Researcher: How does this nanobody sit on its target, the SoxS protein from Alphaproteobacteria?

Target: MLMVEQDGCAYCRMWNADLGPIYPKTPEGKLAPLEHVQLRSDWDSGLEIGPRPVFTPTFILLEGTREVGRIEGYPGEDFFWGLLGMALRSAGADLPQPQ

Starting design: QVQLVESGGGLVQAGDSLRLSCAASGRTSSLYAVAWFRQAPGKEREFVAAILWKYDLPYYADSVRGRFTISKDNAKNTVNLRMNSLKSEDTAIYYCAAVSSPNMFGSGRPEGYDYWGQGTQVTVSS

The two are predicted to dock like this:
């Protein structure tokens, strides 16, 4: 999964503080390892993705080089896990439903 | 650009059910999340429940999980809060709140919401 960020992004800092330390240890993080990329780099070179992000952070779920899901912005950790779970299941991942 | 109007409040007895409605008007196509907050006398506003509009994805405060259900009605541009097994502790003014940005300071923070209704009183007598 790509995390598209930029300098001065308060919500990028919030995600990194809230979830950055724990994300690699979660089932979701193991299925979709995170790569941090800068909005103003060539991060999308050679990828099959939708529209250029209009929010930072934007999380792009990849299967190989193809976008299979997207989370625009960061609405806090409670909603983020719900959104990521939906995106992973929609892409065919087998995850327990958080209830 | 978005106006919110709550309805369905009233006086009920403990154990009763009540349904609140939040009617959204204006530029509702841009809504990201709608939430219910409540404020009892002498207390700060407390998060109750929220729903991500586009995804129909709900989230609940622990104090109401299993008793309250948030849902949307796309045909009526409304968000409903069905409140079951009401307790005296649920007595408060209930506010509908909304935001058009996916960047929020969390679902439970009033500062994350840009649009607010005037509130509807719910009173639960024992």
């Amino acid at each position: 999964m790509l995390m598209v960020e930029q300098d001065g992004c308060a919500y990028c800092r919030m995600w990194n503080a809230d979830l950055g330390p724990i994300y690699p240890k979660t089932p979701e993080g193991k299925l979709a390892p995170l790569e941090h990329v800068q909005l103003r780099s060539d991060w999308d070179s050679g990828l099959e993705i939708g529209p250029r992000p209009v929010f930072t952070p934007t999380f792009i779920l990849l299967e190989g080089t193809r976008e299979v899901g997207r989370i625009e912005g960061y609405p806090g950790e409670d909603f983020f896990w719900g959104l990521l779970g939906m995106a992973l299941r929609s892409a065919g991942a087998d995850l327990p439903q958080p209830q | 650009q978005v106006q919110l109007v709550e309805s369905g409040g009233g006086l009920v007895q403990a154990g009763d059910s009540l349904r609140l409605s939040c009617a959204a008007s204006g530029r509702t196509s841009s809504l990201y999340a709608v939430a219910w907050f409540r404020q009892a006398p002498g207390k700060e506003r407390e998060f109750v429940a929220a729903i991500l509009w586009k995804y129909d994805l709900p989230y609940y405060a622990d104090s109401v999980r299993g008793r309250f259900t948030i849902s949307k009605d796309n045909a009526k541009n409304t968000v409903n809060l069905r409140m079951n097994s009401l307790k005296s502790e649920d007595t408060a003014i209930y506010y509908c709140a909304a935001v058009s940005s996916p960047n929020m300071f969390g679902s439970g923070r009033p500062e994350g919401y840009d649009y607010w209704g005037q509130g509807t009183q719910v009173t639960v007598s024992s």

Modeller: All structures and binding effects here are computed, not measured in a laboratory. Numbering is sequential along each chain, with no antibody scheme.

The binder's CDR2 loop covers a mostly hydrophobic helix: A50, L52, Y55, L57 and Y59 lie across target D78, F79, G82, L83 and M86. In CDR1, Y32 rests on target P75. In CDR3, P102, N103 and M104 hydrogen-bond to the backbone of target loop residue Y74, F105 meets target Y11 and M14, and S107 hydrogen-bonds to target D78.

Researcher: Does Y32P+F105M make the binder stick better?

Modeller: No, predicted binding is far worse, and no reliable pose emerges. The substitutions remove the rings that meet target P75, Y11 and M14, and proline may also distort CDR1. Either could be responsible.

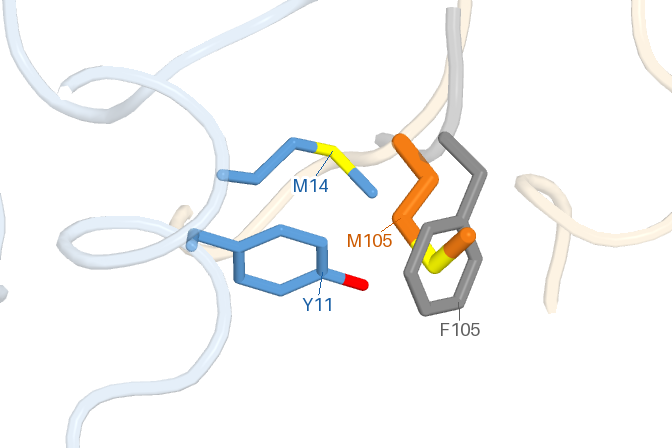
Binder F105M is shown with target Y11 and M14, with the old side chain gray, the new one orange and target residues blue. Here and below, any dashes link polar atoms that lie close in one sampled model; the description keeps to bonds found in a majority of the models.

Researcher: Does Y59I+M104Y show enhanced affinity over the starting design?

Modeller: No, predicted affinity is greatly diminished. Binder Y59 originally lies against target D78 and F79, and binder M104 against target P75. A rigid tyrosine may fit poorly where methionine can bend, but the variant's placement is too uncertain to tell.

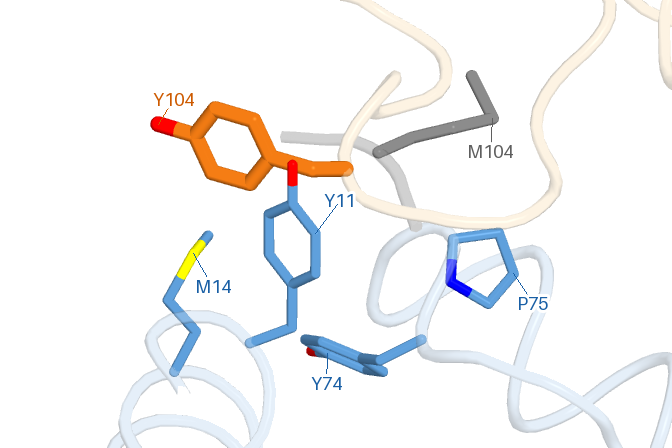
Binder M104Y is shown with target Y11, M14, Y74 and P75.

Researcher: Does Y55I+M104F damage the interface?

Modeller: Yes, binding is expected to suffer. The smaller binder I55 keeps target M86 but loses L83. Binder F104 keeps target P75 and adds F79, but gives up the backbone hydrogen bond to Y74, while binder Y32 leaves target P75. These losses may outweigh the gains, which include a hydrogen bond from binder Y59 to target D78.

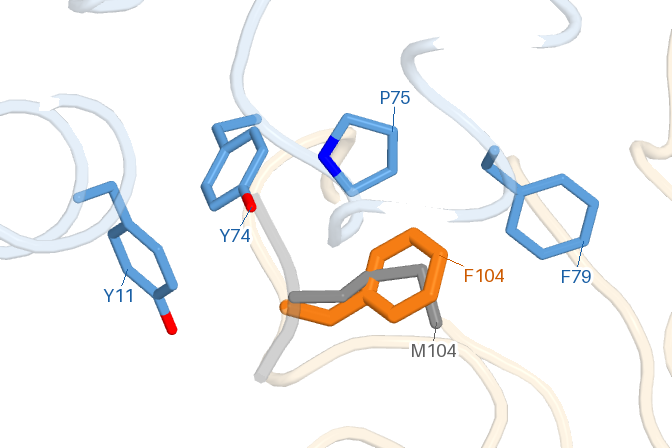
Binder M104F appears with target Y11, Y74, P75 and F79.

Researcher: Would S101T+G106A give a stronger or weaker binder?

Modeller: Much weaker, by prediction, with no dependable pose. Binder S101 has no steady target contact, and G106 only grazes target P75 and G76, so contacts explain little. CDR3 may need glycine's small size or backbone freedom.

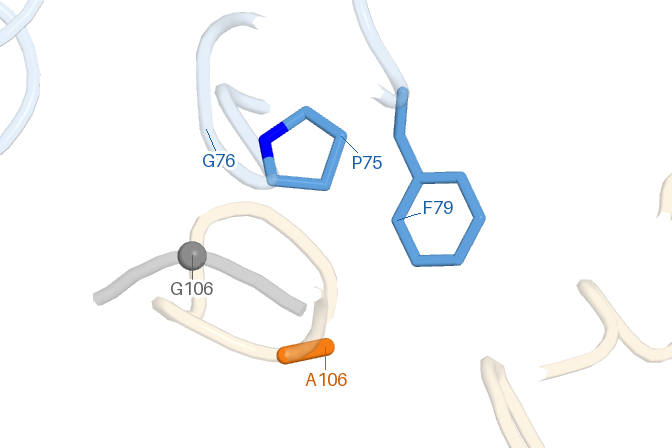
Binder G106A is laid onto the earlier design's pose, with target P75, G76 and F79.

Researcher: Tell me what Y59L+F105I does to affinity.

Modeller: It raises predicted affinity, making this the best design so far. Binder L59 covers target D78 and F79 as tyrosine does, while binder I105 keeps target M14 but loses Y11. Binder S107 also loses its hydrogen bond to target D78. The contacts don't explain the gain, though neither ring seems essential. Both substitutions carry forward.

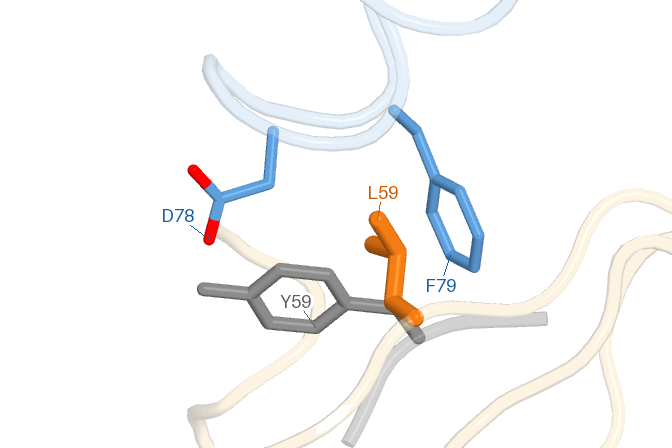
Binder Y59L is shown with target D78 and F79.

Researcher: Does adding L52E+S107R make it stick better?

Modeller: No, modelled binding becomes far worse, and the pose is unresolved. Before the change, binder L52 and S107 both touch target F79, with the leucine also reaching target L83. Placing charges beside that hydrophobic patch may be too costly in this version of the binder.

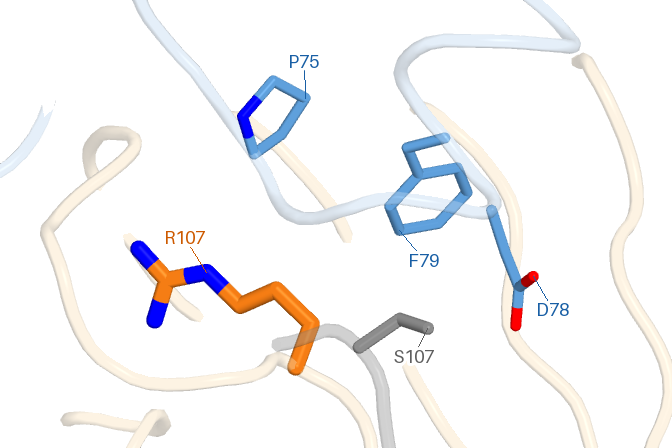
Binder S107R is laid onto the earlier design's pose, with target P75, D78 and F79.

Researcher: Does Y55N+N103F enhance affinity over the best design so far?

Modeller: No, computed affinity is sharply diminished. Binder N103 hydrogen-bonds to the backbone of target T56 and Y74. Phenylalanine lies against target Y11, F55 and G73, but its side chain cannot make those bonds, possibly leaving polar groups unpartnered. Binder N55 also loses target L83, so the cost may be shared.

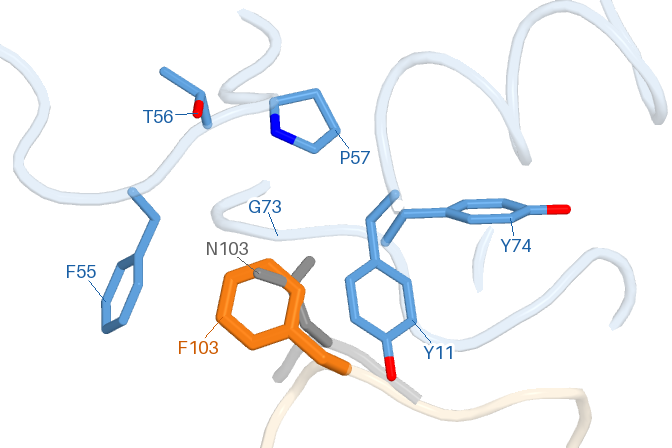
Binder N103F appears with target Y11, F55, T56, P57, G73 and Y74.

Researcher: Does L59Y+M104F harm the interface?

Modeller: Yes, predicted binding suffers. The restored binder Y59 hydrogen-bonds to target D78, and binder F104 reaches target F79 while keeping its backbone bond to Y74. However, binder Y32 loses target P75, as in the earlier M104F round. The new ring may displace it, although that substitution is not isolated.

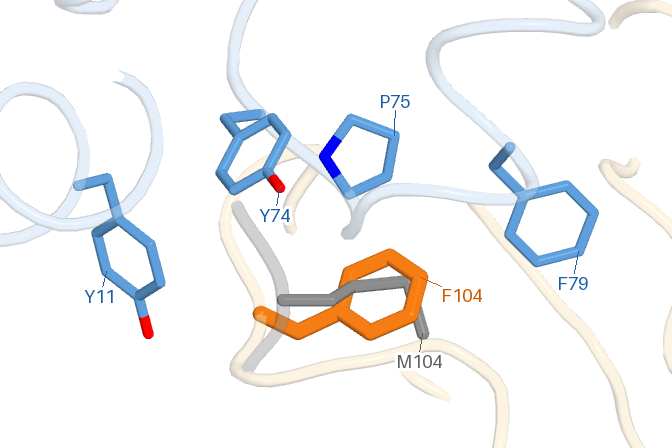
Binder M104F is shown with target Y11, Y74, P75 and F79.

Researcher: Would you call L57Y+L59F stronger or weaker?

Modeller: Neither; predicted binding is comparable, so the pair is not kept. Binder Y57 retains target G82 and M86 but loses L83. Binder F59 adds target G82, and binder A33 and M104 gain target F79. The helix seems to tolerate these rings without rewarding them.

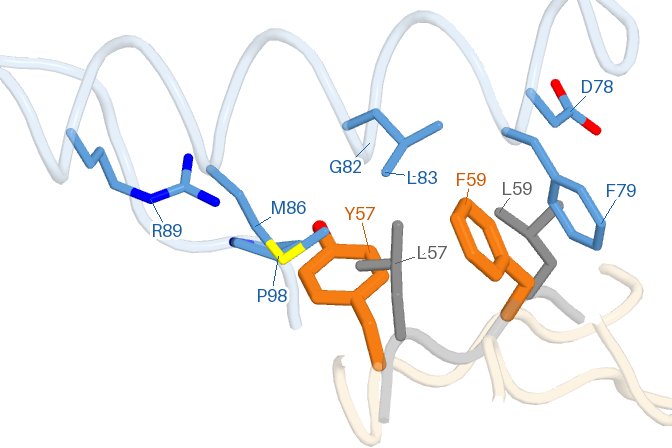
Binder L57Y+L59F appears with target D78, F79, G82, L83, M86, R89 and P98.

Researcher: What does Y32F+P58T do to affinity?

Modeller: It raises computed affinity, and both substitutions join the best design so far. Binder F32 still rests on target P75, position 58 has no steady contact before or after, and binder A33 and M104 gain target F79. Removing the hydroxyl or the proline's constraint may help the loops settle. The previous round gains those same contacts without benefit, so they are at most a partial explanation.

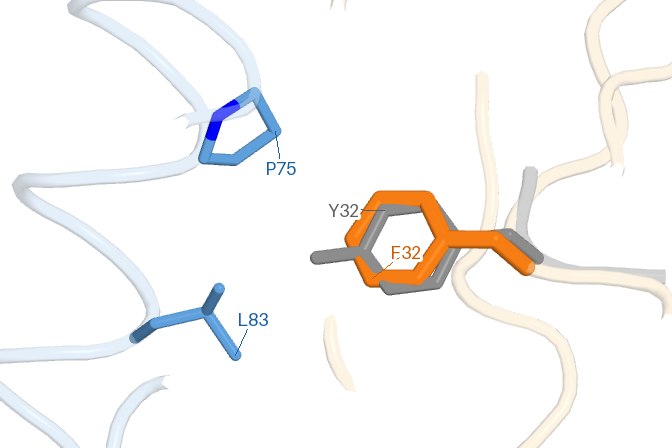
Binder Y32F is shown with target P75 and L83.

Researcher: Does A50R+L52A help the binder stick?

Modeller: No, predicted binding is far worse, with no trustworthy pose. Binder A50 only brushes target F79, but there may be no room there for a long, charged arginine. Shortening binder L52 also removes hydrophobic surface that covers target F79 and L83.

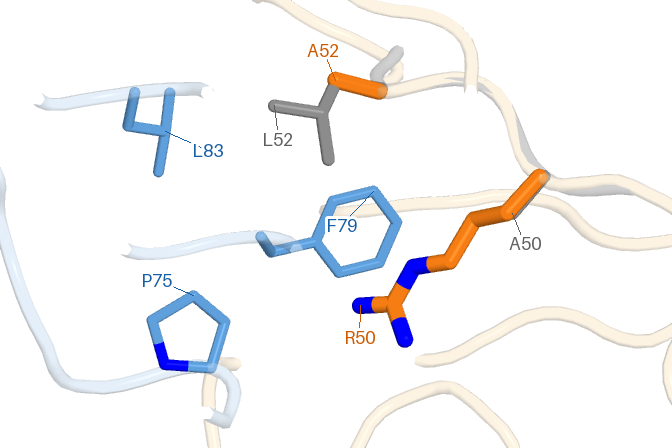
Binder A50R+L52A is laid onto the earlier design's pose, with target P75, F79 and L83.

Researcher: Does F32M+L52H show enhanced affinity?

Modeller: No, modelled affinity is greatly diminished. Binder M32 loses target P75 and finds no steady replacement, while binder M104 loses target F79. Binder H52 still meets target F79 and L83, though it is more polar than leucine. A ring at binder position 32 may help organize this patch, but the histidine could also contribute to the loss.

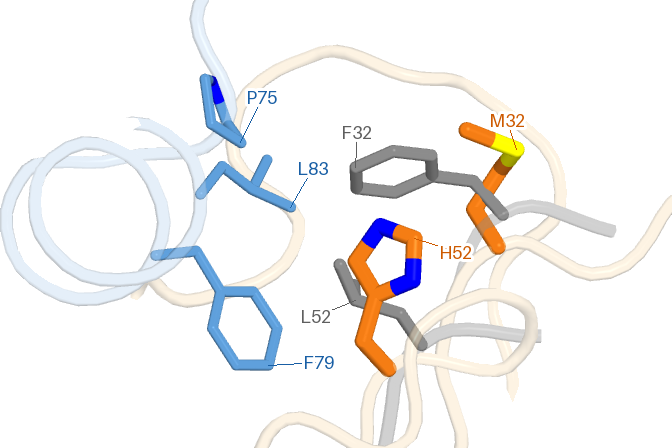
Binder F32M+L52H appears with target P75, F79 and L83.

Researcher: Does L52E+S107R damage the interface when made on the best design so far?

Modeller: No, here it is predicted to benefit binding, and the pair carries forward. Binder R107 keeps the serine's contact with target F79 and adds a salt bridge to D78. Binder E52 keeps target L83 but leaves F79. Binder F32 now reaches both, while binder Y55 loses target L83.

This same pair fares far worse earlier, and the backgrounds differ only by Y32F+P58T. Perhaps binder F32 now supplies the hydrophobic cover that leucine gives up, though T58 may matter too. A substitution's value can depend on the rest of the binder.

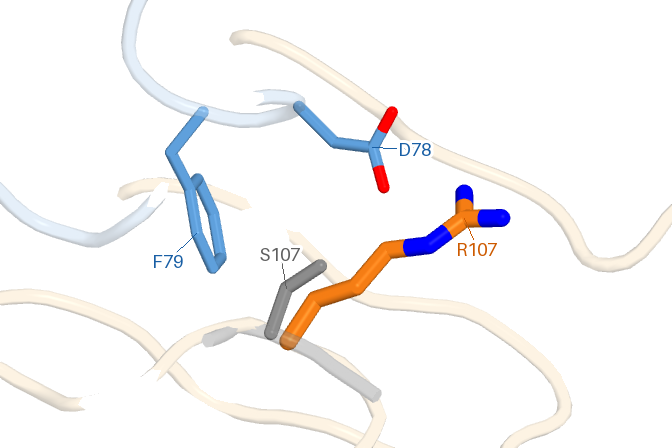
Binder S107R is shown with target D78 and F79.

Researcher: Would F32Y+N103F make it stronger or weaker?

Modeller: Much weaker in the prediction, and the binder cannot be placed reliably. Binder position 32 regains a hydroxyl beside hydrophobic target P75, F79 and L83. Binder position 103 again loses the amide suited to the target's backbone. Both changes plausibly hurt.

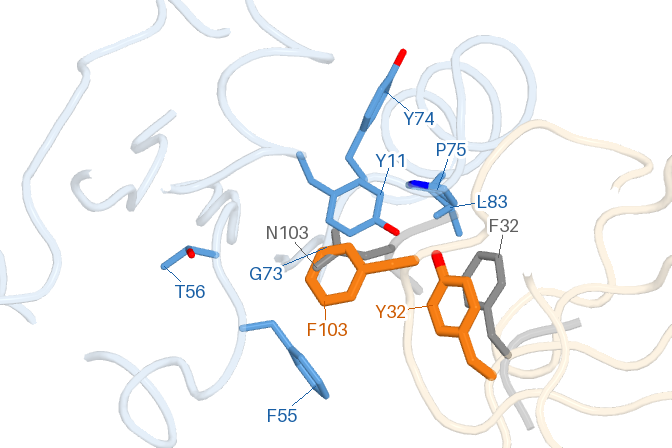
Binder F32Y+N103F appears with target Y11, F55, T56, G73, Y74, P75 and L83.

Researcher: Tell me what P102L+R107H does to affinity.

Modeller: It lowers predicted affinity sharply and leaves the pose uncertain. Binder P102 fits against target F55, E72 and G73, and its rigidity may support the backbone bond to target Y74. At binder position 107, a shorter, mostly neutral histidine is unlikely to preserve the salt bridge.

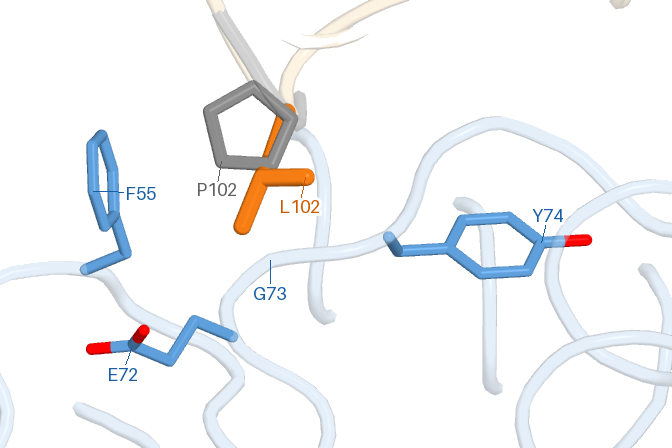
Binder P102L is laid onto the earlier design's pose, with target F55, E72, G73 and Y74.

Researcher: Does L57M+S101M make the binder stick better?

Modeller: No, binding is expected to be far worse, with no settled pose. Binder L57 nestles among target F79, G82, L83 and M86, while binder S101 only skims target F55. Methionine might fit the first site less snugly or crowd the second, but the cause is unclear.

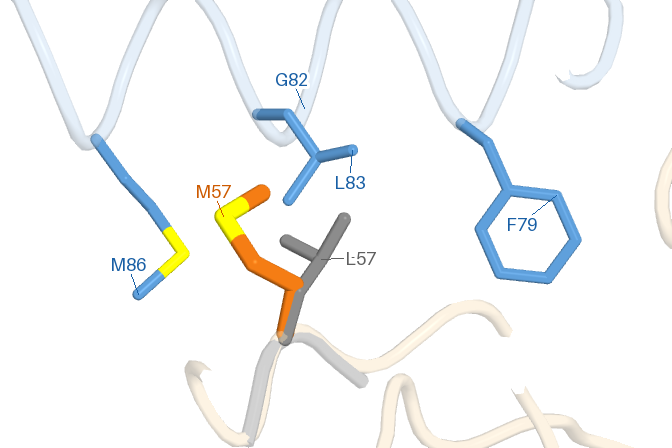
Binder L57M is laid onto the earlier design's pose, with target F79, G82, L83 and M86.

Researcher: Does L59R+N103M enhance affinity?

Modeller: No, predicted affinity is greatly diminished, and no convincing pose appears. Methionine cannot reproduce the side-chain hydrogen bonding of binder N103. Arginine at binder position 59 might seem suited to target D78, but that aspartate already pairs with binder R107, and leucine may better suit target F79.

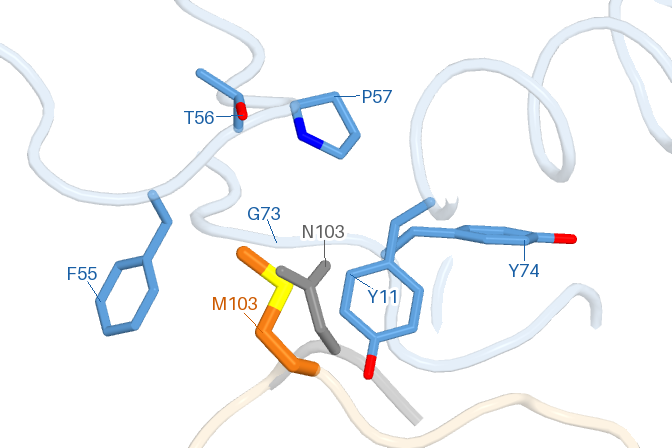
Binder N103M is shown with target Y11, F55, T56, P57, G73 and Y74.

Researcher: Which design is best overall?

Modeller: The one carrying Y32F+L52E+P58T+Y59L+F105I+S107R. It is predicted to bind far better than the start, and its interface is modelled with confidence.

Final design: QVQLVESGGGLVQAGDSLRLSCAASGRTSSLFAVAWFRQAPGKEREFVAAIEWKYDLTLYADSVRGRFTISKDNAKNTVNLRMNSLKSEDTAIYYCAAVSSPNMIGRGRPEGYDYWGQGTQVTVSS

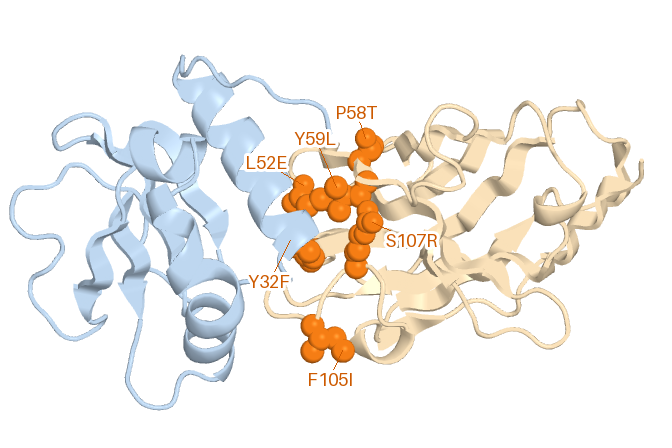
The whole final complex shows the target in pale blue and the binder in pale orange, with side chains that differ from the start as orange spheres.

Researcher: What does this target want from a binder?

Modeller: The predictions favor keeping binder P102, N103 and M104 against the backbone of target Y74: a rigid proline, a small hydrogen-bonding amide and a flexible hydrophobic chain. Around target P75 and the F79 helix, they favor hydrophobic cover from the binder, with phenylalanine at 32, small alanines at 33 and 50, tyrosine at 55, and leucines at 57 and 59, where rings can also be tolerated. Binder R107 complements target D78, but together with binder E52 it helps only once Y32F+P58T is present.

On the binder, the predictions disfavor hydrophobic replacements at 103, rings at 104, losing the ring at 32, and extra bulk at 50, 101, 102 or 106. Because the substitutions all come in pairs, each single-position preference remains an inference.